Scientist: A hydrophobic leucine sits amid charged side chains at this site on our target, a DUF327 domain-containing protein from Bacillota.

The target sequence is: MKINKVQNVNVEKIKGKENIDTDSIMFTELLTKKRDKQTLEKLNKLIEDIRSLGKDLVEKRTVDNLLRYKKMIREFKKEAMEYSLRLEKQGGFRRGGRTKILKIVKKVDEKLIQLTDEVLSKEKKGLNILKLVGEIEGLLIDIYT

The starting 63-residue minibinder is: DLDEIVYTFLDKIKKVDDKKKLVKLFKRFKKAVKATGRTDEEVKEIFEFFAKKNPELAKYLNQ

The predicted pose of the binder on its target:
């Protein structure tokens, strides 16, 4: 689809008709597949960045490193939630597929609260930080595997 | 520095058992963190676990 300004929105309304052109359906599917591939590539890149920030937080337990780590997790969650919404609209999930992603995001949020407590509680050792960072990474990877 | 501000607050809240005093202390802390150039969102990122345990504080994290 060429960049036609505002017309992408209007195309969705037109597609409610029964006589959808076969070439139009195939083209729409190709655009959707390309967008999904780009999203998955972006999620993989975010995972690498999150892994690196997690190492920084384990090595240097500072509030700034905590903020950087949690900001990158927030970006990942945003991309993952947008991806799950697109799959749901396309009928690409079995029933409950978006529910799985939402459940994983909730677990990540709970782990982030625990991580924040671990970083801010001076009496705790870095061993729990390493464990939590690893668990968060595993949950994020589970979103798209 | 940000670490000193955060850890000073955490030391002080361990000694507070009154909800009204806790809210007042948090408001002073939030102001101190924002004075270092942090946004409301960054304050929320630091203290989200307090909102989980203390519903009275949740409204001040979102302001």
């Amino acid at each position: 689809m060429k960049i036609n300004k505002v017309q992408n929105v209007n195309v969705e309304k037109i597609k409610g008709k029964e006589n959808i052109d076969t070439d139009s359906i195939m083209f729409t599917e190709l655009l959707t597949k390309k967008r999904d591939k780009q999203t998955l590539e972006k999620l993989n890149k975010l995972i690498e960045d999150i892994r690196s920030l997690g190492k920084d937080l384990v090595e240097k337990r500072t509030v700034d490193n905590l903020l950087r780590y949690k900001k990158m997790i927030r970006e990942f969650k945003k991309e993952a939630m947008e991806y799950s919404l697109r799959l749901e609209k396309q009928g690409g999930f079995r029933r409950g597929g978006r529910t799985k992603i939402l459940k994983i995001v909730k677990k990540v949020d709970e782990k982030l609260i625990q991580l924040t407590d671990e970083v801010l509680s001076k009496e705790k050792k870095g061993l729990n930080i390493l464990k939590l960072v690893g668990e968060i990474e595993g949950l994020l990877i589970d979103i798209y595997t | 520095d940000l670490d000193e501000i955060v850890y000073t607050f955490l030391d002080k809240i361990k000694k507070v058992d009154d909800k009204k005093k806790l809210v007042k202390l948090f408001k002073r802390f939030k102001k101190a963190v924002k004075a270092t150039g942090r946004t409301d969102e960054e304050v929320k990122e630091i203290f989200e676990f307090f909102a989980k345990k203390n519903p009275e504080l949740a409204k001040y994290l979102n302001q």

How do they meet?

Colleague: That leucine, Leu67, shares a target helix with Val63, Asp64, Lys70 and Arg74. Another target stretch presents Ile113 through Glu123. The binder faces them with its first and third helices. Every structure and outcome here is a computed prediction rather than a laboratory measurement.

Scientist: Let's compare each candidate with its parent, the best design so far. Is Glu45 to Asp, in the binder's third helix, predicted to bind more strongly?

Colleague: Yes, predicted binding improves, so this becomes the parent. The shorter acid keeps the salt bridge to target Arg74, loses the one to Lys70 and gains contact with Leu67. Why that trade helps is unclear.

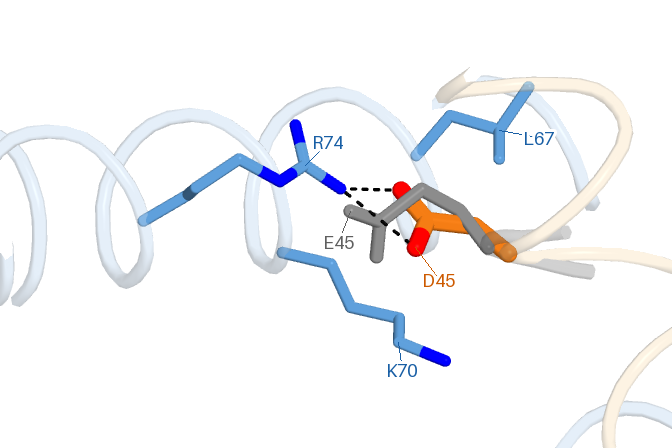
Glu45 to Asp beside target Leu67, Lys70 and Arg74, with the old side chain gray, the new orange and the target blue. These views use one predicted model apiece and draw its polar contacts as dashes; some don't hold up in repeat predictions, and the text doesn't count them.

Scientist: Is Asp3 to Asn, in the first helix, worth synthesizing for tighter binding?

Colleague: No, it is expected to bind worse. Both residues touch target Thr62 and Val63 and hydrogen-bond to the Val63 backbone, so the contacts offer no explanation.

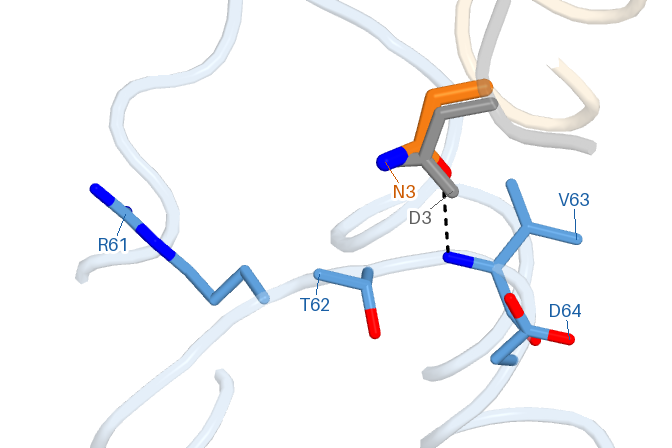
Asp3 to Asn beside target Thr62 and Val63.

Scientist: Should I worry about combining Lys14 to Ser, Glu42 to Phe, Asp45 to Asn and Phe49 to Tyr?

Colleague: Yes, binding is predicted to worsen. The binder sits differently: positions 42 and 45 leave target Leu67 for the Glu110 area, and Tyr49 hydrogen-bonds to target Gln114, Asp117 and Glu118. Ser14 makes no lasting contact. The new interactions apparently fail to replace the old.

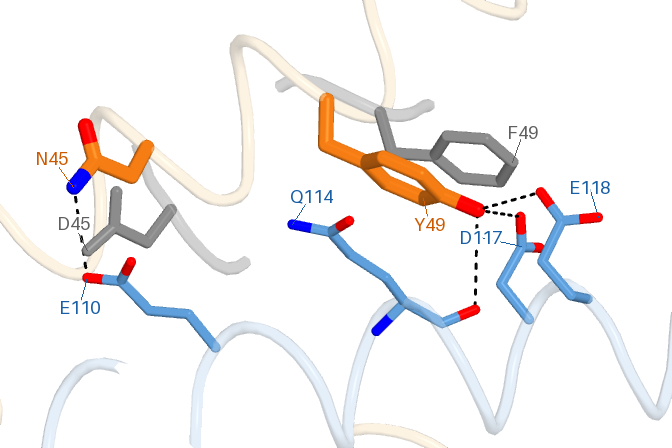
Phe49 to Tyr and Asp45 to Asn near target Glu110, Gln114 and Asp117, with the old binder overlaid on the new pose.

Scientist: Lys52 to Arg, in the third helix: good idea or bad?

Colleague: Bad on this parent; modelled binding drops. Either side chain rests against target Ile113, but binder Glu42 loses target Leu67, and binder Asp45 loses its backbone hydrogen bond to Lys70. The cost may be indirect.

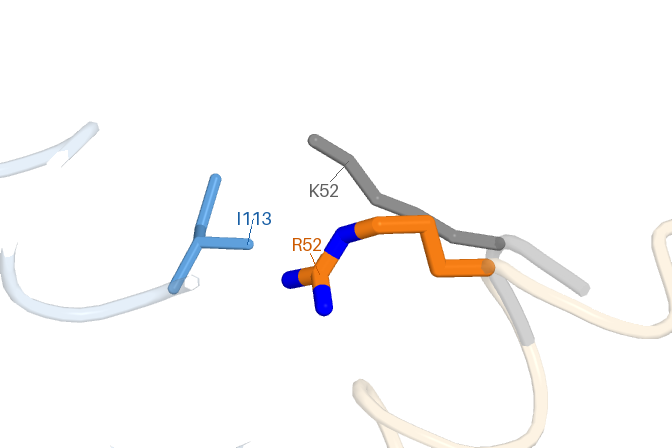
Lys52 to Arg beside target Ile113.

Scientist: Are Leu2 to Lys, Asp11 to Trp, Asp45 to Trp and Phe49 to His harmful or helpful together?

Colleague: Very harmful, by prediction, and no reliable placement emerges. In the parent, position 2 meets target Val63, 45 pairs with Arg74, and 49 covers Thr116 and Asp117. Disturbing all three may be too much.

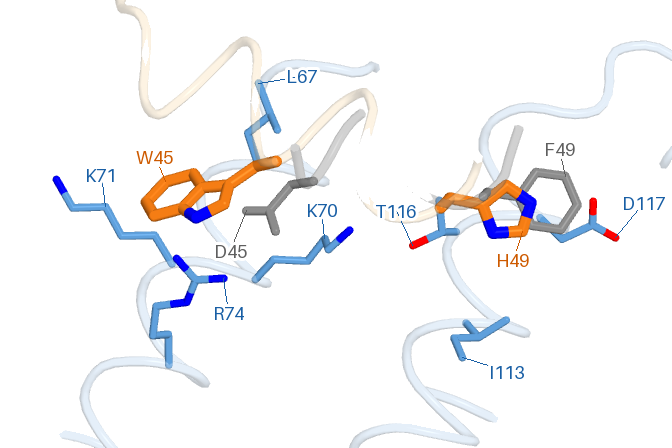
Asp45 to Trp and Phe49 to His with target Leu67, Lys70, Arg74 and Thr116.

Scientist: Does Lys14 to Ile with Glu41 to His strengthen predicted binding?

Colleague: No, it is predicted to be far weaker, with the binder's placement uncertain. Binder Lys14 only grazes target Glu123, whereas Glu41 forms a salt bridge with target Arg74. Losing that pair could matter, though neither edit is isolated.

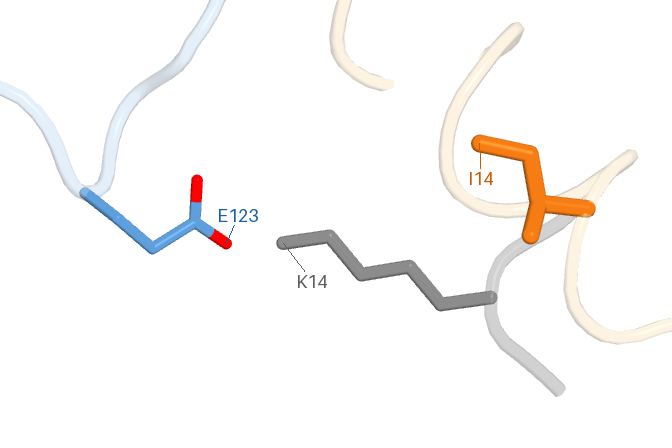
Lys14 to Ile near target Glu123, overlaid on the parent's pose.

Scientist: Would Asp45 to Glu with Phe49 to Tyr be worth making?

Colleague: No, the expectation is weaker binding. Tyr49 adds a hydrogen bond to target Asp117 and contact with Leu120, while Glu45 regains its salt bridge to target Lys70. Undoing the earlier gain at 45 could account for the drop.

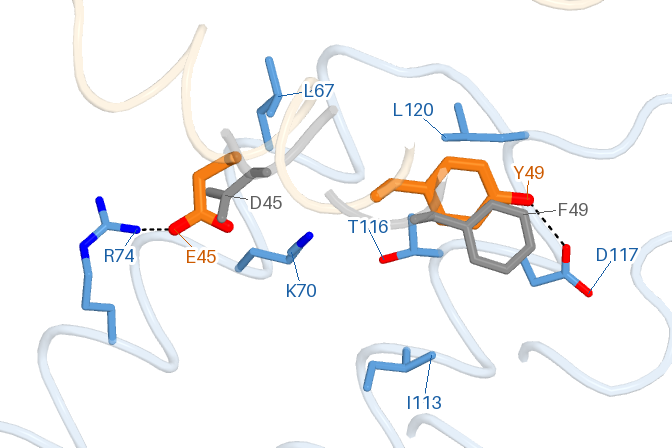
Asp45 to Glu and Phe49 to Tyr with target Lys70, Arg74, Asp117 and Leu120.

Scientist: Might Tyr7 to Phe, in the first helix, wreck binding?

Colleague: No, predicted binding is about the same, and the parent stays. The ring still lies against target Leu120 and Lys122, so the hydroxyl's hydrogen bond to the Val119 backbone seems dispensable.

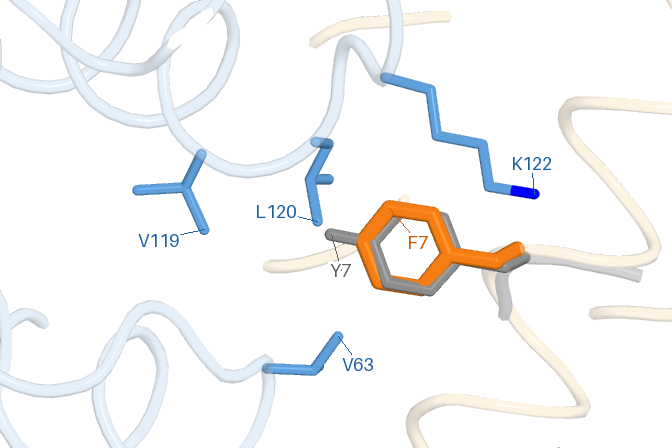
Tyr7 to Phe beside target Val119, Leu120 and Lys122.

Scientist: Phe9 to Tyr, Glu41 to Trp, Asp45 to Gln and Lys52 to Arg: a good combination or a bad one?

Colleague: Good; computed affinity rises, and all four carry forward. Trp41 trades a salt bridge for contact along target Lys70, Lys71 and Arg74, whose long side chains suit an aromatic face. Gln45 hydrogen-bonds to target Lys70, and Arg52 now pairs with target Asp117. Tyr9 stays off the interface, and binder Leu10 loses target Leu120. No single edit can take the credit.

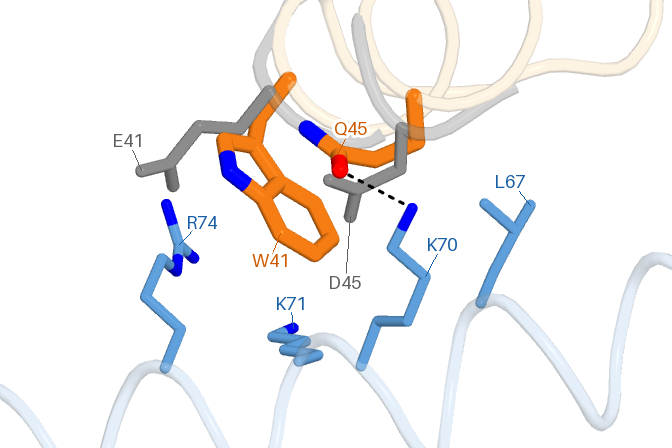
Asp45 to Gln and Glu41 to Trp beside target Leu67, Lys70, Lys71 and Arg74.

Scientist: Does Tyr7 to Phe with Glu42 to Tyr hurt or help?

Colleague: It helps in the prediction, giving a new parent. Phe7 spans target Val63 and Leu120, while Tyr42 keeps the contact with target Leu67, which binder Trp41 now reaches too. Binder Ile46 shifts to target Leu120. Better hydrophobic coverage may explain it, though neither edit is tried alone on this parent.

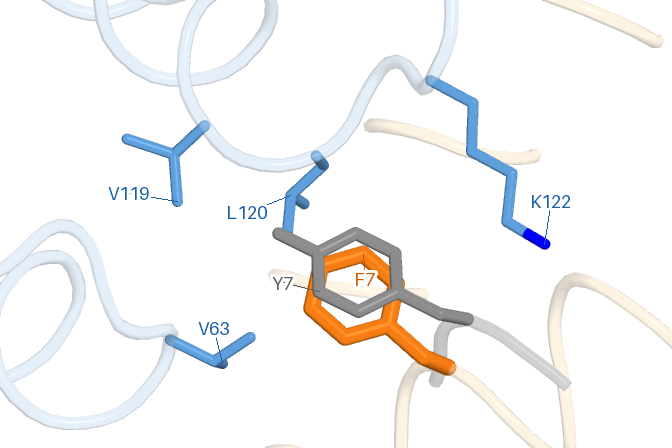
Tyr7 to Phe beside target Val63 and Leu120.

Scientist: Should Leu10 to Lys, Lys14 to Ser, Arg38 to Lys and Phe49 to Trp give stronger binding?

Colleague: No, modelled binding is much weaker. Lys38, in a loop, retains the salt bridge to target Asp64, and position 14 remains unengaged. Lys10 hydrogen-bonds to the target's Leu120 backbone, and Trp49 to its Asp117. These contacts don't explain so large a loss.

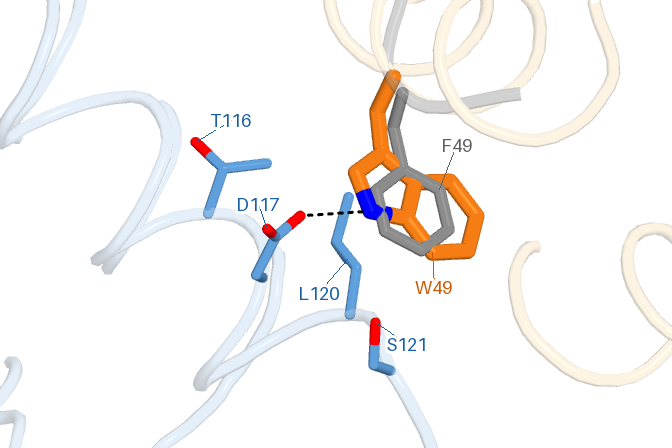
Phe49 to Trp beside target Thr116, Asp117, Leu120 and Ser121.

Scientist: Does a candidate with Leu2 to Phe, Val6 to Arg, Tyr42 to Ser and Phe49 to Leu merit synthesis?

Colleague: No, it is expected to bind far worse, without a dependable docking position. Parent residues 2 and 6 touch target Val63, 42 meets Leu67, and 49 reaches Leu120. Adding charge and removing two rings along that hydrophobic surface plausibly spoils the fit.

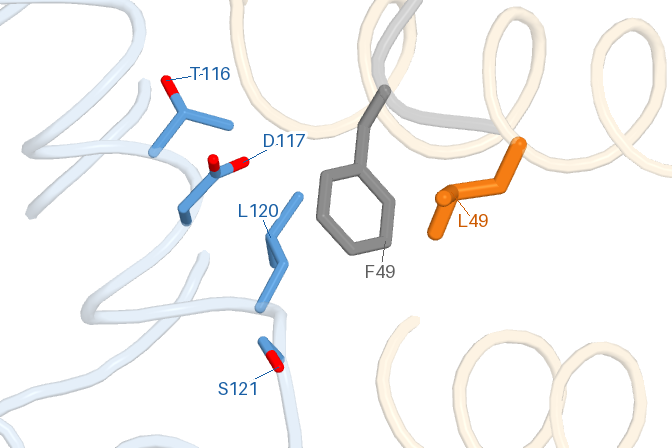
Phe49 to Leu near target Thr116 and Leu120, overlaid on the parent's pose.

Scientist: Is Asp3 to Asn with Gln45 to Asp cause for concern?

Colleague: Yes, predicted binding declines. Asp45 forms salt bridges with target Lys70 and Arg74, but both it and binder Trp41 lose target Leu67. Asn3 keeps its hydrogen bond but no longer nestles against target Val63. Lost packing may outweigh the charge pairing.

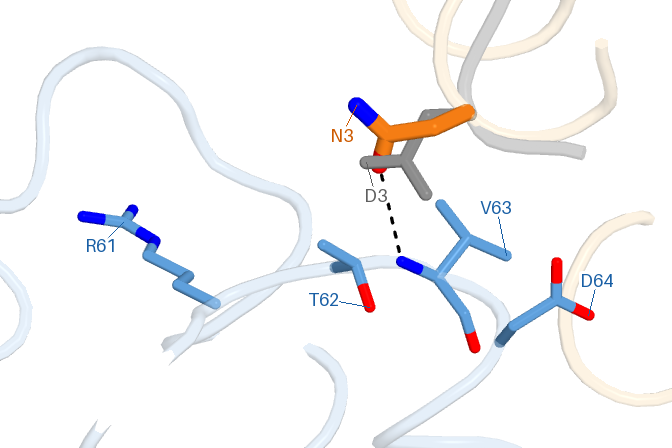
Asp3 to Asn with target Arg61 through Asp64.

Scientist: Trp41 to Glu: good move or bad?

Colleague: Bad; computed affinity falls sharply. Tryptophan covers target Leu67, Lys70, Lys71 and Arg74, whereas glutamate merely brushes Arg74. This lone edit suggests that broad contact matters more here than opposite charge.

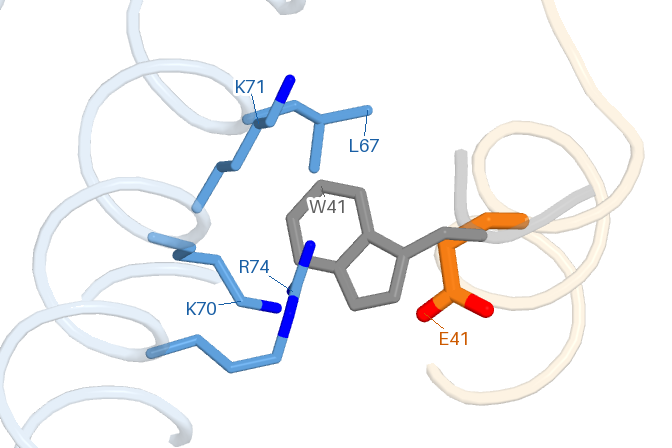
Trp41 to Glu beside target Leu67, Lys70, Lys71 and Arg74.

Scientist: Is Asp3 to Tyr with Phe7 to Ile harmful or helpful?

Colleague: Severely harmful, according to the prediction, which yields no trustworthy arrangement. The parent's Asp3 fits against target Thr62 and Val63, and its Phe7 links Val63 with Leu120. Extra bulk at 3 or shorter reach at 7 could be responsible.

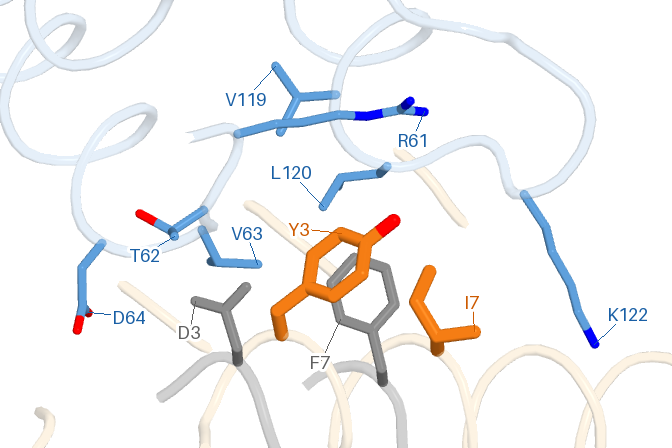
Asp3 to Tyr and Phe7 to Ile with target Thr62, Val63 and Leu120.

Scientist: Is Gln45 to Asp alone predicted to bind more tightly?

Colleague: No, predicted binding is far weaker. Aspartate still touches target Leu67 and forms a salt bridge with Lys70, while binder Ile46 moves from target Leu120 to Leu67. That hardly explains the size of the drop. Since aspartate helps the starting design, the preference probably depends on its neighbours.

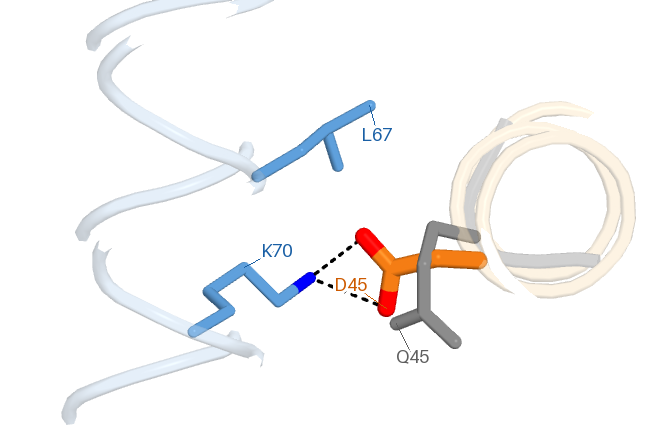
Gln45 to Asp beside target Leu67 and Lys70.

Scientist: Is Glu4 to Asn with Gln45 to Asp worth synthesizing?

Colleague: No, expected binding is worse. Position 4 has no stable target contact either way. Asp45 pairs with target Lys70 and Arg74, but binder Trp41 loses Leu67 and Lys70, perhaps a poor exchange.

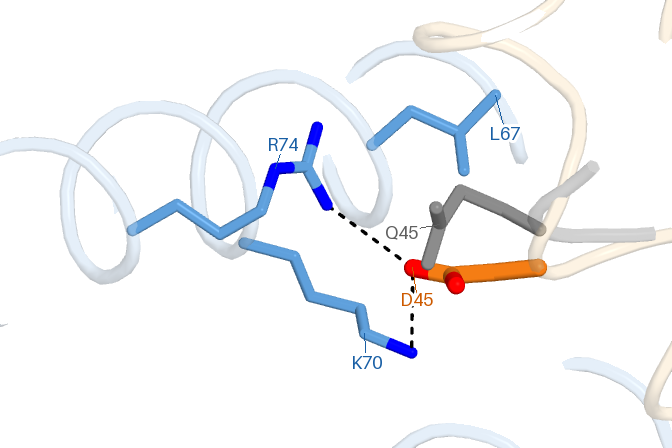
Gln45 to Asp beside target Leu67, Lys70 and Arg74.

Scientist: Should I worry about Asp3 to Asn by itself on this parent?

Colleague: No, modelled binding holds about steady, so the parent stays. Asparagine loses some contact with target Val63 but preserves the hydrogen bond to its backbone, which may suffice here.

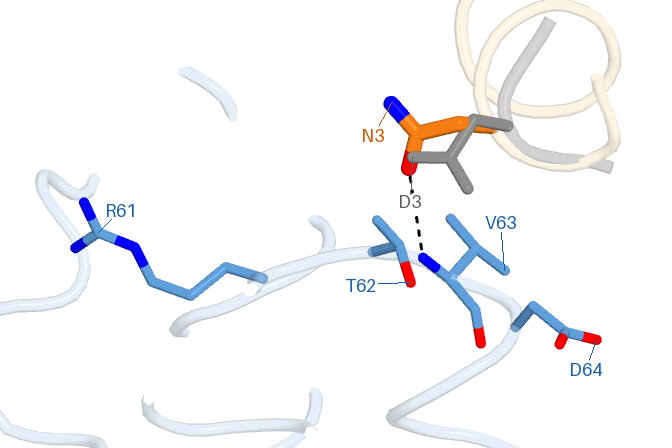
Asp3 to Asn near target Thr62 and Val63.

Scientist: Which design comes out best overall?

Colleague: The one carrying Tyr7 to Phe, Phe9 to Tyr, Glu41 to Trp, Glu42 to Tyr, Glu45 to Gln and Lys52 to Arg. It is predicted to bind far better than the start, with a confidently modelled interface.

Its sequence is: DLDEIVFTYLDKIKKVDDKKKLVKLFKRFKKAVKATGRTDWYVKQIFEFFARKNPELAKYLNQ

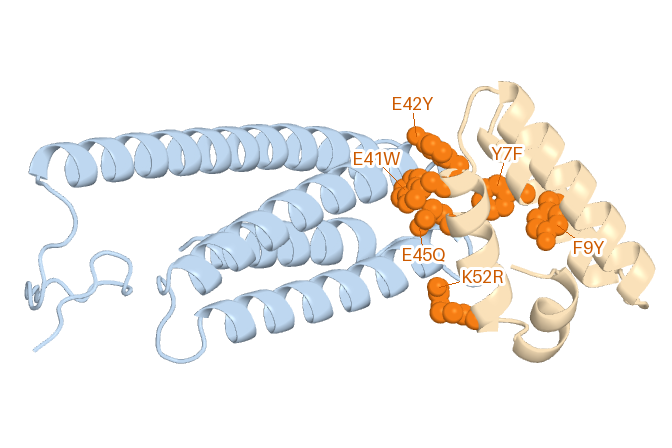
The final complex, with the target pale blue, the binder pale orange and side chains that differ from the start as orange spheres.

Scientist: So what does this target want from a binder?

Colleague: The predictions favor tryptophan at binder position 41, lying across target Leu67 and the basic side chains nearby, with neutral glutamine at 45 hydrogen-bonding to target Lys70. Single edits support both choices.

Less directly, they favor hydrophobic residues at 2, 6, 7 and 46 over target Val63 and Leu120, tyrosine at 42 against Leu67, and phenylalanine at 49 against Thr116 and Leu120. A small hydrogen-bonding residue at 3 meets the target's Val63 backbone. Binder Arg38 pairs with target Asp64, and binder Arg52 and Lys53 with target Asp117.

They argue against restoring acids at 41 or 45 just because the target is basic there, and against combinations that replace Phe49 or crowd target Val63 with bulky or positively charged side chains.